# Minibinder variants against an integron-associated effector binding protein

The target was the integron-associated effector binding protein domain-containing protein from the Terrabacteria group.

Target sequence: MEKTLFTCELVTKEWKVVGMHITAPFPAGFPDAALQIHHEFWAKRNTIKHAVNRNVLLSPFICNEIVATYFACLEVDNLTSVPEGMMGFSIPATRYAQVSCTNKTIEKGYDVLLNWMHQNGYRQKVFKAFQVEVYDIQETAEEESVKLLIPILEGEG

Starting binder sequence: MSELRRRIRREMRRELDEAVERRVERYGEDPEEVYRRFRDEVAEHIAAFYAREPGIDSIDDAIEILDEE

Structure prediction before any mutation:
């Protein structure tokens, strides 16, 4: 518990992803919509040819008080082959505030991360930016390791 | 790819319209005022899918995409 959980840090990430999306009312349609698209995508993930790690699910998303669009993706090393029904796109190099948690502690993870951002003066980048959740899904693990990433405005650290 | 972006736009527009309808029905607010308020939030939402597109540099550009057909 006291190892890496709820540790906040700044990271810079860039990804190419291939995946599927769901759009639903927010917050009313969640977490159900996210669970639905995770389930549907996981069944289809082996059709993706250039996956970097098939056990790591990336969920870029954007949400507001009206609607969210939420993806279930794998990272790929190129976008030349995208299965029918999926979208391939790049998430450009972006600075994020990141926290580690588990699939059962996501709400607490966001509370910790948002408080840490407030204490340090980091503000969320909203325009042209995704939030990202990263799930490390191992067959032998009872809980999934999760990282929550909130993009921050440039010059904020 | 382009078709999926258009599908996402239509889905977001549908959610915007439904949210406006719910707010008007529940609270009796003016539909145009509710639309303008919610539109800006949804436009920020859609801009993320165009992050690499030139010419989408402001919320007004994103609103134009959202309001297509």
């Amino acid at each position: 518990m006291e190892k890496t959980l709820f540790t906040c840090e700044l990271v810079t990430k860039e990804w190419k992803v291939v995946g599927m999306h769901i759009t639903a009312p927010f917050p009313a349609g969640f977490p159900d919509a996210a669970l639905q698209i995770h389930h549907e995508f996981w069944a289809k993930r082996n059709t993706i040819k250039h996956a970097v790690n098939r056990n790591v699910l990336l969920s870029p998303f954007i949400c507001n008080e009206i609607v969210a669009t939420y993806f279930a993706c794998l990272e790929v090393d190129n976008l030349t082959s995208v299965p029918e029904g999926m979208m391939g796109f790049s998430i450009p190099a972006t600075r994020y505030a990141q926290v580690s948690c588990t699939n059962k502690t996501i709400e607490k993870g966001y509370d910790v991360l948002l408080n840490w951002m407030h204490q340090n003066g980091y503000r969320q980048k909203v325009f042209k930016a995704f939030q990202v959740e990263v799930y490390d899904i191992q067959e032998t693990a009872e809980e999934e390791s999760v990282k929550l990433l909130i993009p921050i405005l440039e010059g904020e650290g | 790819m382009s078709e999926l972006r258009r599908r996402i736009r239509r889905e977001m527009r549908r959610e915007l319209d439904e949210a406006v309808e719910r707010r008007v029905e529940r609270y009796g607010e003016d539909p145009e005022e509710v639309y303008r308020r919610f539109r800006d939030e949804v436009a920020e939402h859609i801009a993320a899918f165009y992050a690499r597109e030139p010419g989408i540099d402001s919320i007004d550009d994103a609103i134009e995409i959202l309001d297509e057909e």

All structures and outcomes were computed rather than measured, with each effect derived by comparing predicted interfaces.

## Helix 2 and the segments beyond it

With A48R and I59L together, the predicted association with the target seemed to deteriorate. The changes put a long, charged side chain on binder helix 2 and shifted a hydrophobic branch in helix 3. Neither the start nor the variant could be placed reliably on the target, so contacts offered no explanation.

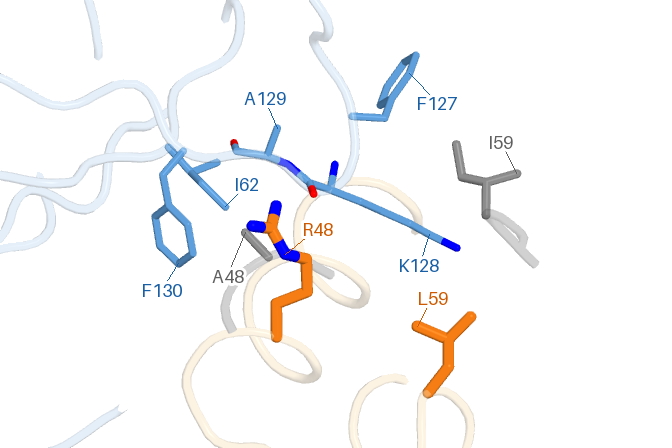
A48R and I59L with target Ile62, Phe127, Lys128 and Phe130, showing old side chains in gray, new ones in orange and target residues in blue. Each close-up shows one of several predicted models, with close polar atoms joined by dashes; the text follows the consensus of the predictions, so the two can differ.

E44M, applied to the starting design, yielded a looser binder in the prediction. Replacing an acidic helix 2 residue with a flexible hydrophobic one left the binding position uncertain and the loss unexplained. The start remained the incumbent.

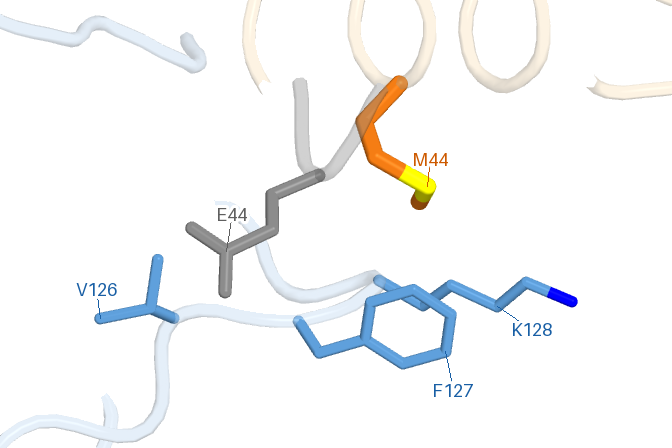
E44M with target Val126, Phe127 and Lys128.

R52N was predicted to make the design bind far better. The binder now had a defined position, with its loop residue Asn52 against target Pro92. A short, neutral amide may have fitted there more easily than a long, charged arginine, or may have suited the loop's shape. R52N was carried forward.

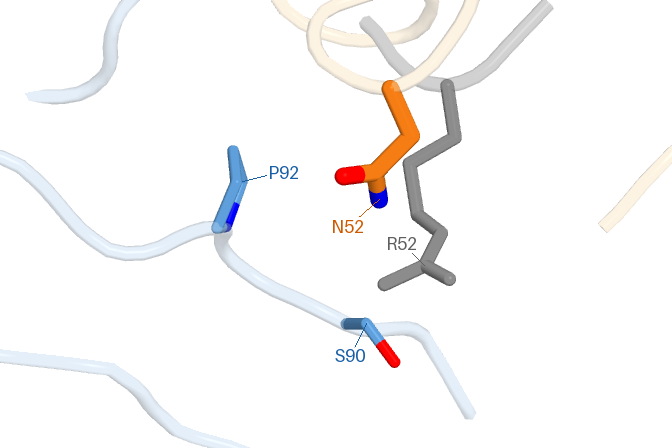
R52N with target Ser90 and Pro92.

For H45Y, the computed result was a large loss relative to the incumbent. On helix 2, His45 had lain against target Ile62, Val67 and Ala68 while hydrogen bonding to Asn64 and Thr69. The variant had no dependable placement, suggesting that the larger tyrosine ring could not reproduce this combination of close fit and polar pairing.

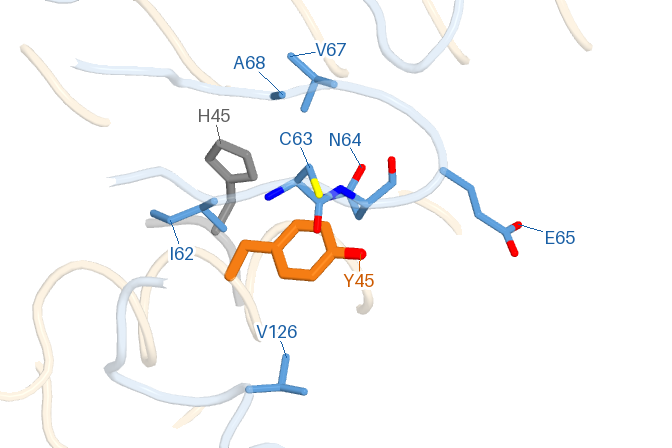
H45Y laid onto the earlier design's pose, with target Ile62, Asn64, Val67 and Ala68.

## Helix 1 and the target's strands

Under E15Y, the modelled interaction was strongly disfavored. Binder Glu15 had touched only target Val67, whereas tyrosine also reached Thr23, Ala24 and Pro25 and hydrogen bonded to the Thr23 backbone. Helix 2 gained contacts too, but binder Met1, Glu3 and Leu4 lost target Phe89, Met87 and Phe71, respectively. Accommodating the ring may have displaced the beginning of helix 1.

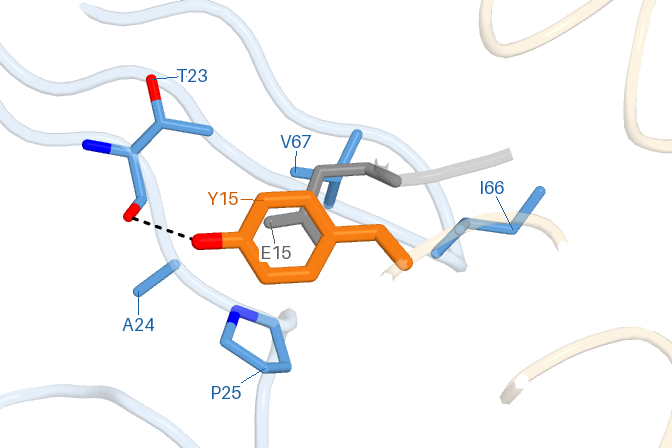
E15Y with target Thr23, Ala24, Pro25 and Val67.

Much weaker binding was computed for L4I with I56Y. Binder Leu4 had rested on a hydrophobic patch of target Phe71, Met87 and Phe89, but isoleucine met only Met86 and Met87. In the binder loop, Tyr56 kept the backbone hydrogen bond to target Lys128 but lost the packing that Ile56 had made there. Either change could have been responsible.

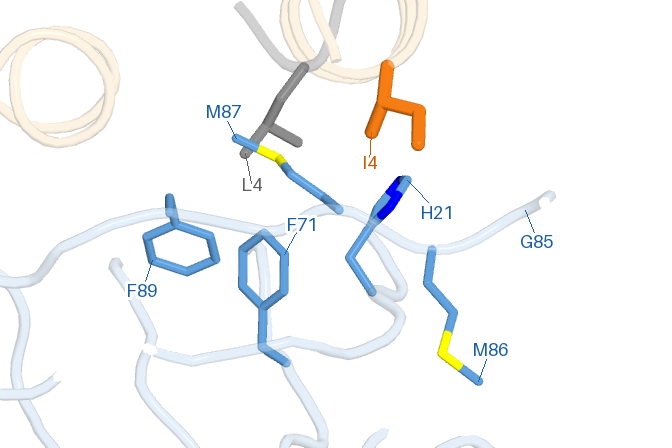
L4I with target Phe71, Met86, Met87 and Phe89.

L4V alone yielded a far looser predicted binder. In place of leucine's contacts with target Phe71, Met87 and Phe89, there was no reliable arrangement at all. Valine is shorter and branches next to the backbone, which probably limited its reach and suited the helix less well.

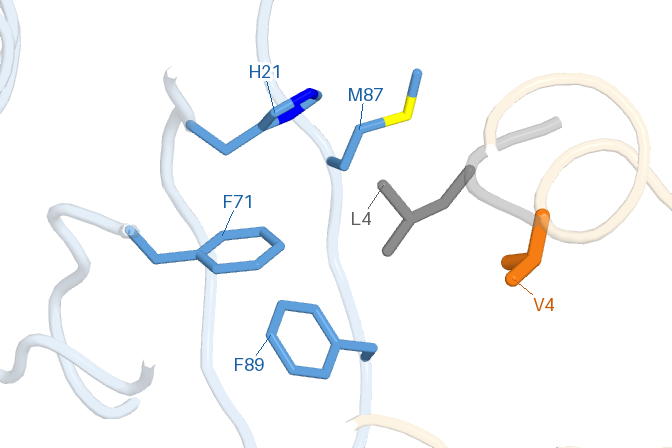
L4V laid onto the earlier design's pose, with target Phe71, Met87 and Phe89.

E11F was predicted to make the design bind far worse. Binder Glu11 had both packed against and hydrogen bonded to target His21 and Thr23. Phenylalanine cannot supply those side-chain bonds, which may explain why the variant's position became uncertain.

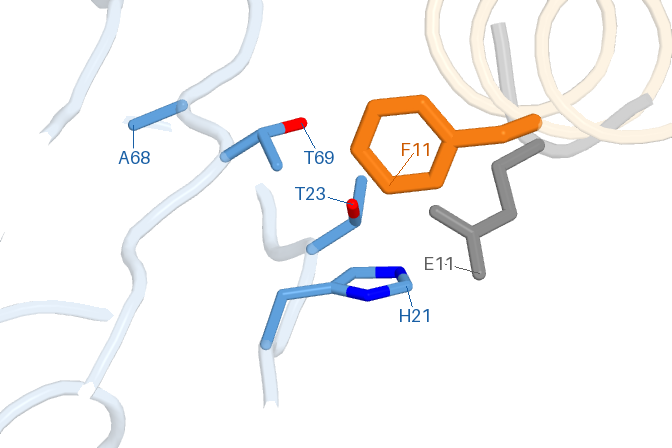
E11F laid onto the earlier design's pose, with target His21 and Thr23.

## Both helices around the target's Ile66 loop

For F38L with A47G, the computed result was a loss relative to the incumbent. Binder residue 38 still met target Ile66, which gained binder Val42 as a partner and lost Glu41. Binder Ala47 had rested on target Phe127, while glycine only grazed Phe127 and Lys128. Reduced packing or a more flexible helix 2 was plausible, but the two changes were not separated.

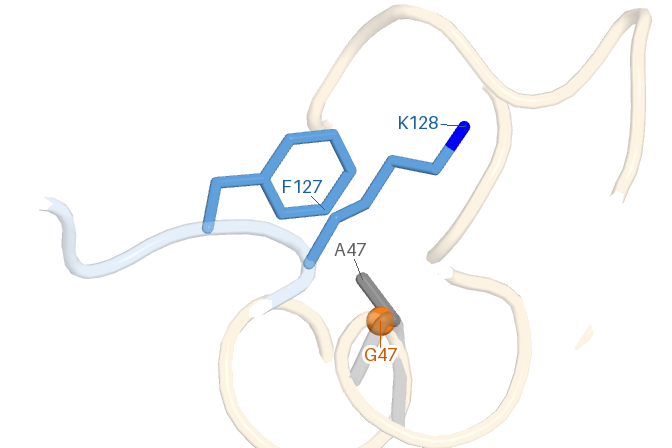
A47G with target Phe127 and Lys128.

Under E15F, the predicted interaction was strongly disfavored. The incumbent's Glu15 lay against target Val67, but this variant could not be positioned with confidence. Together with the tyrosine result, this suggested that the site tolerated a bulky aromatic ring poorly, with or without a hydroxyl.

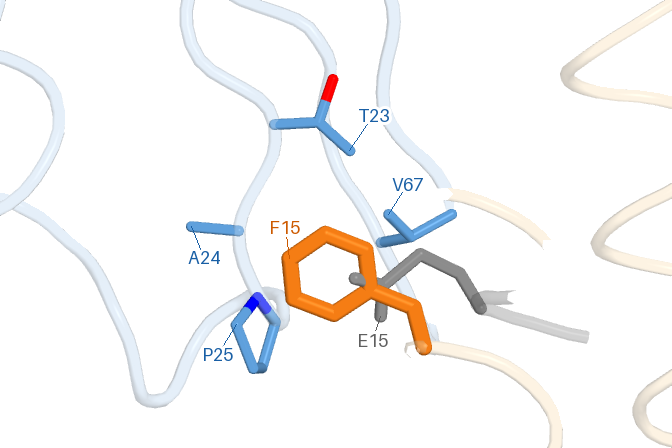
E15F with target Thr23, Ala24, Pro25 and Val67.

Much weaker binding was computed for A19G. The methyl group of binder Ala19 had met target Ile66, which glycine scarcely reached. Further along helix 1, Glu3 lost target Met87, and Leu4 lost target Phe71 and Phe89. Glycine's flexibility may have unsettled the helix well beyond the missing methyl.

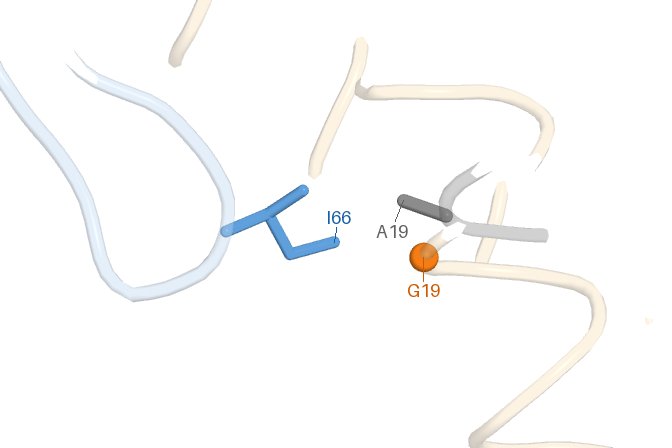
A19G with target Ile66.

## Helix 1 near the target's His21

With E11N, the modelled association seemed to deteriorate sharply. Asparagine still touched target Thr23 but lost the packing on His21 and the hydrogen bonds to both, and binder Leu4 again left target Phe71 and Phe89. Polarity alone therefore appeared insufficient at position 11, where both replacements were consistent with a need for glutamate's shape or charge.

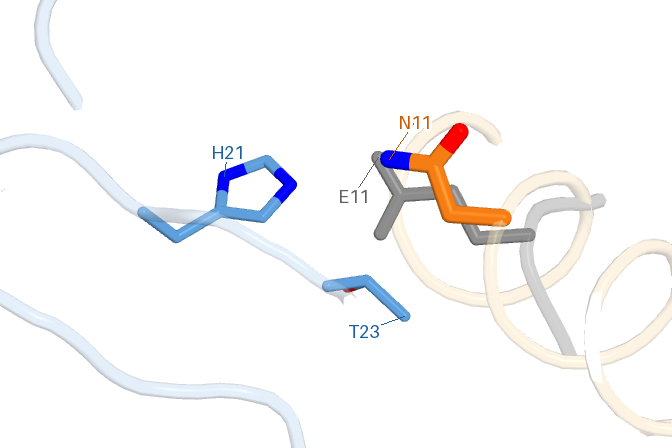
E11N with target His21 and Thr23.

L4M yielded a binder predicted to be roughly equivalent to the incumbent, which was retained. Methionine kept target Met87 and exchanged Phe71 and Phe89 for His21 and Gly85. Other contacts were traded, with binder Met12 moving from target Val67 to Ile62 and binder Ile8 gaining target Thr69. Leucine and methionine both lack the branch beside the backbone found in valine and isoleucine, a possible reason for their better showing.

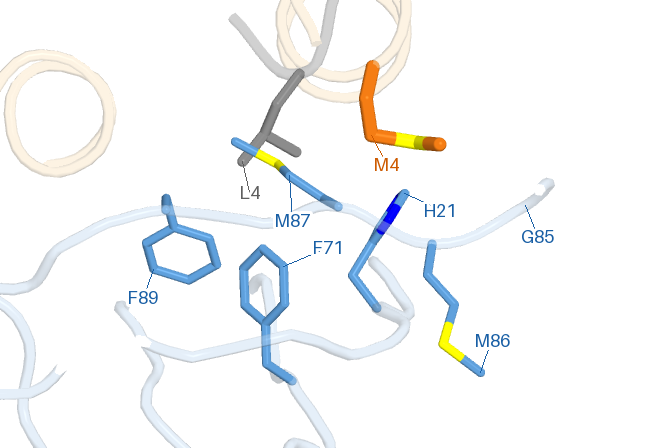
L4M with target His21, Phe71, Gly85, Met87 and Phe89.

## The target-facing side of helix 2

F38R was predicted to make the design bind worse. Arginine still contacted target Ile66, as phenylalanine had, but binder Glu41 lost its contact with that residue. A charged side chain was probably a poorer cover for the hydrophobic isoleucine than an aromatic ring.

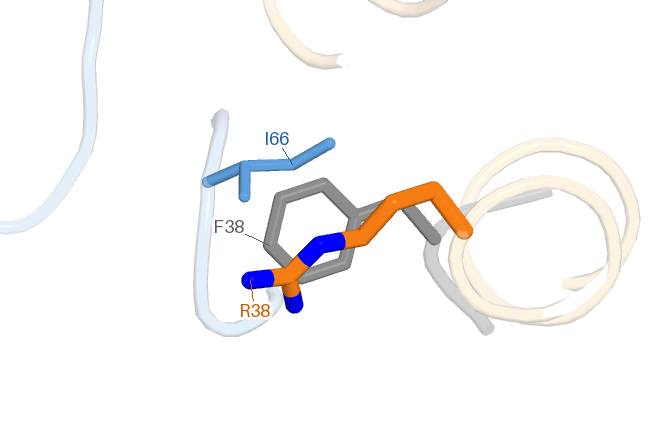
F38R with target Ile66.

For F38Y with E41I, the computed result was a gain over the incumbent. Binder Tyr38 kept a ring against target Ile66. Binder Ile41 lost the backbone hydrogen bond that Glu41 had made to target Asn64, but retained the packing on Asn64 and Ile66 and added Glu65. Broader nonpolar coverage of this loop may have helped, as may removing a negative charge near Glu65. Neither change was tested alone, and both were carried forward.

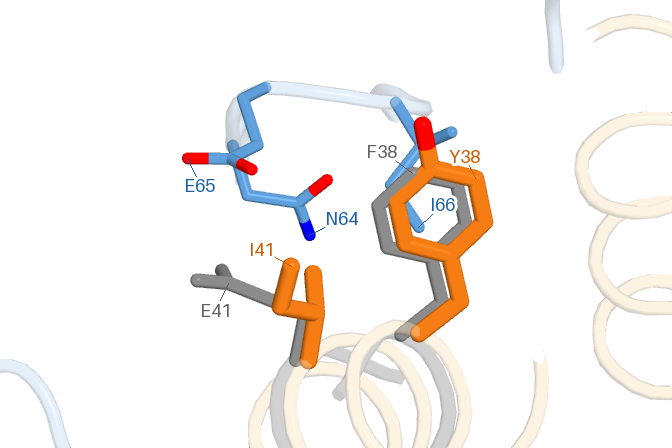
F38Y and E41I with target Asn64, Glu65 and Ile66.

Under F49V, the modelled interaction was favored, and the change was kept. Binder Phe49 had touched target Ile62, Phe71 and Phe130, and valine exchanged Phe130 for Thr69. On helix 1, Arg7 gained packing and a hydrogen bond to the backbone of target His21, and Met12 reached target Thr23, although binder Met1, Glu3 and Leu4 lost contacts. The smaller side chain may have let the binder settle differently against the strands.

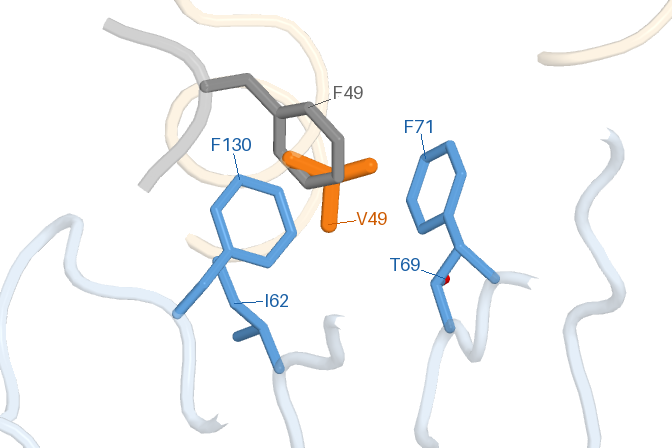
F49V with target Ile62, Thr69, Phe71 and Phe130.

## The interface as a whole

The best design combined F38Y, E41I, F49V and R52N. It was predicted to bind far better than the start, with a confidently modelled interface.

Final binder sequence: MSELRRRIRREMRRELDEAVERRVERYGEDPEEVYRRYRDIVAEHIAAVYANEPGIDSIDDAIEILDEE

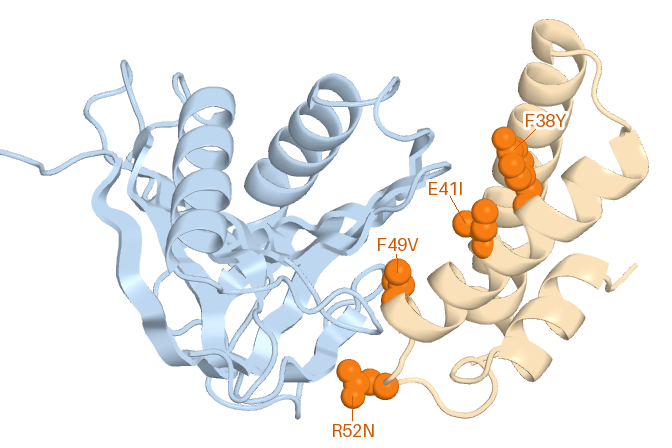
The final complex, with the target in pale blue, the binder in pale orange and the side chains that differ from the start as orange spheres.

The predictions favored an interface built largely on helix 2, with His45 hydrogen bonded to target Asn64 and Thr69. Binder Tyr38, Ile41 and Val42 covered target Ile66 with aromatic and aliphatic side chains, while binder Glu44 and Ala48 met target Phe127 and Lys128. A compact hydrophobic residue suited position 49, beside Tyr50, which hydrogen bonded to target His21 and touched Met87. The largest gain came from a short, neutral amide at loop position 52, which in the final design lay against target Phe89 and bonded to the Ser90 backbone.

Helix 1 contributed through Arg7, Met12 and Glu15, mainly along the target strand from His21 to Pro25. Earlier comparisons also favored Glu11, Ala19 and leucine or methionine at position 4, although these binder residues were not among the final contacts.

In the binder, the predictions argued against aromatic rings at 11 and 15, asparagine at 11, valine at 4, glycine at 19, arginine at 38 and tyrosine at 45. They favored side chains sized to their sites, since added contacts at one position did not ensure a better interface overall.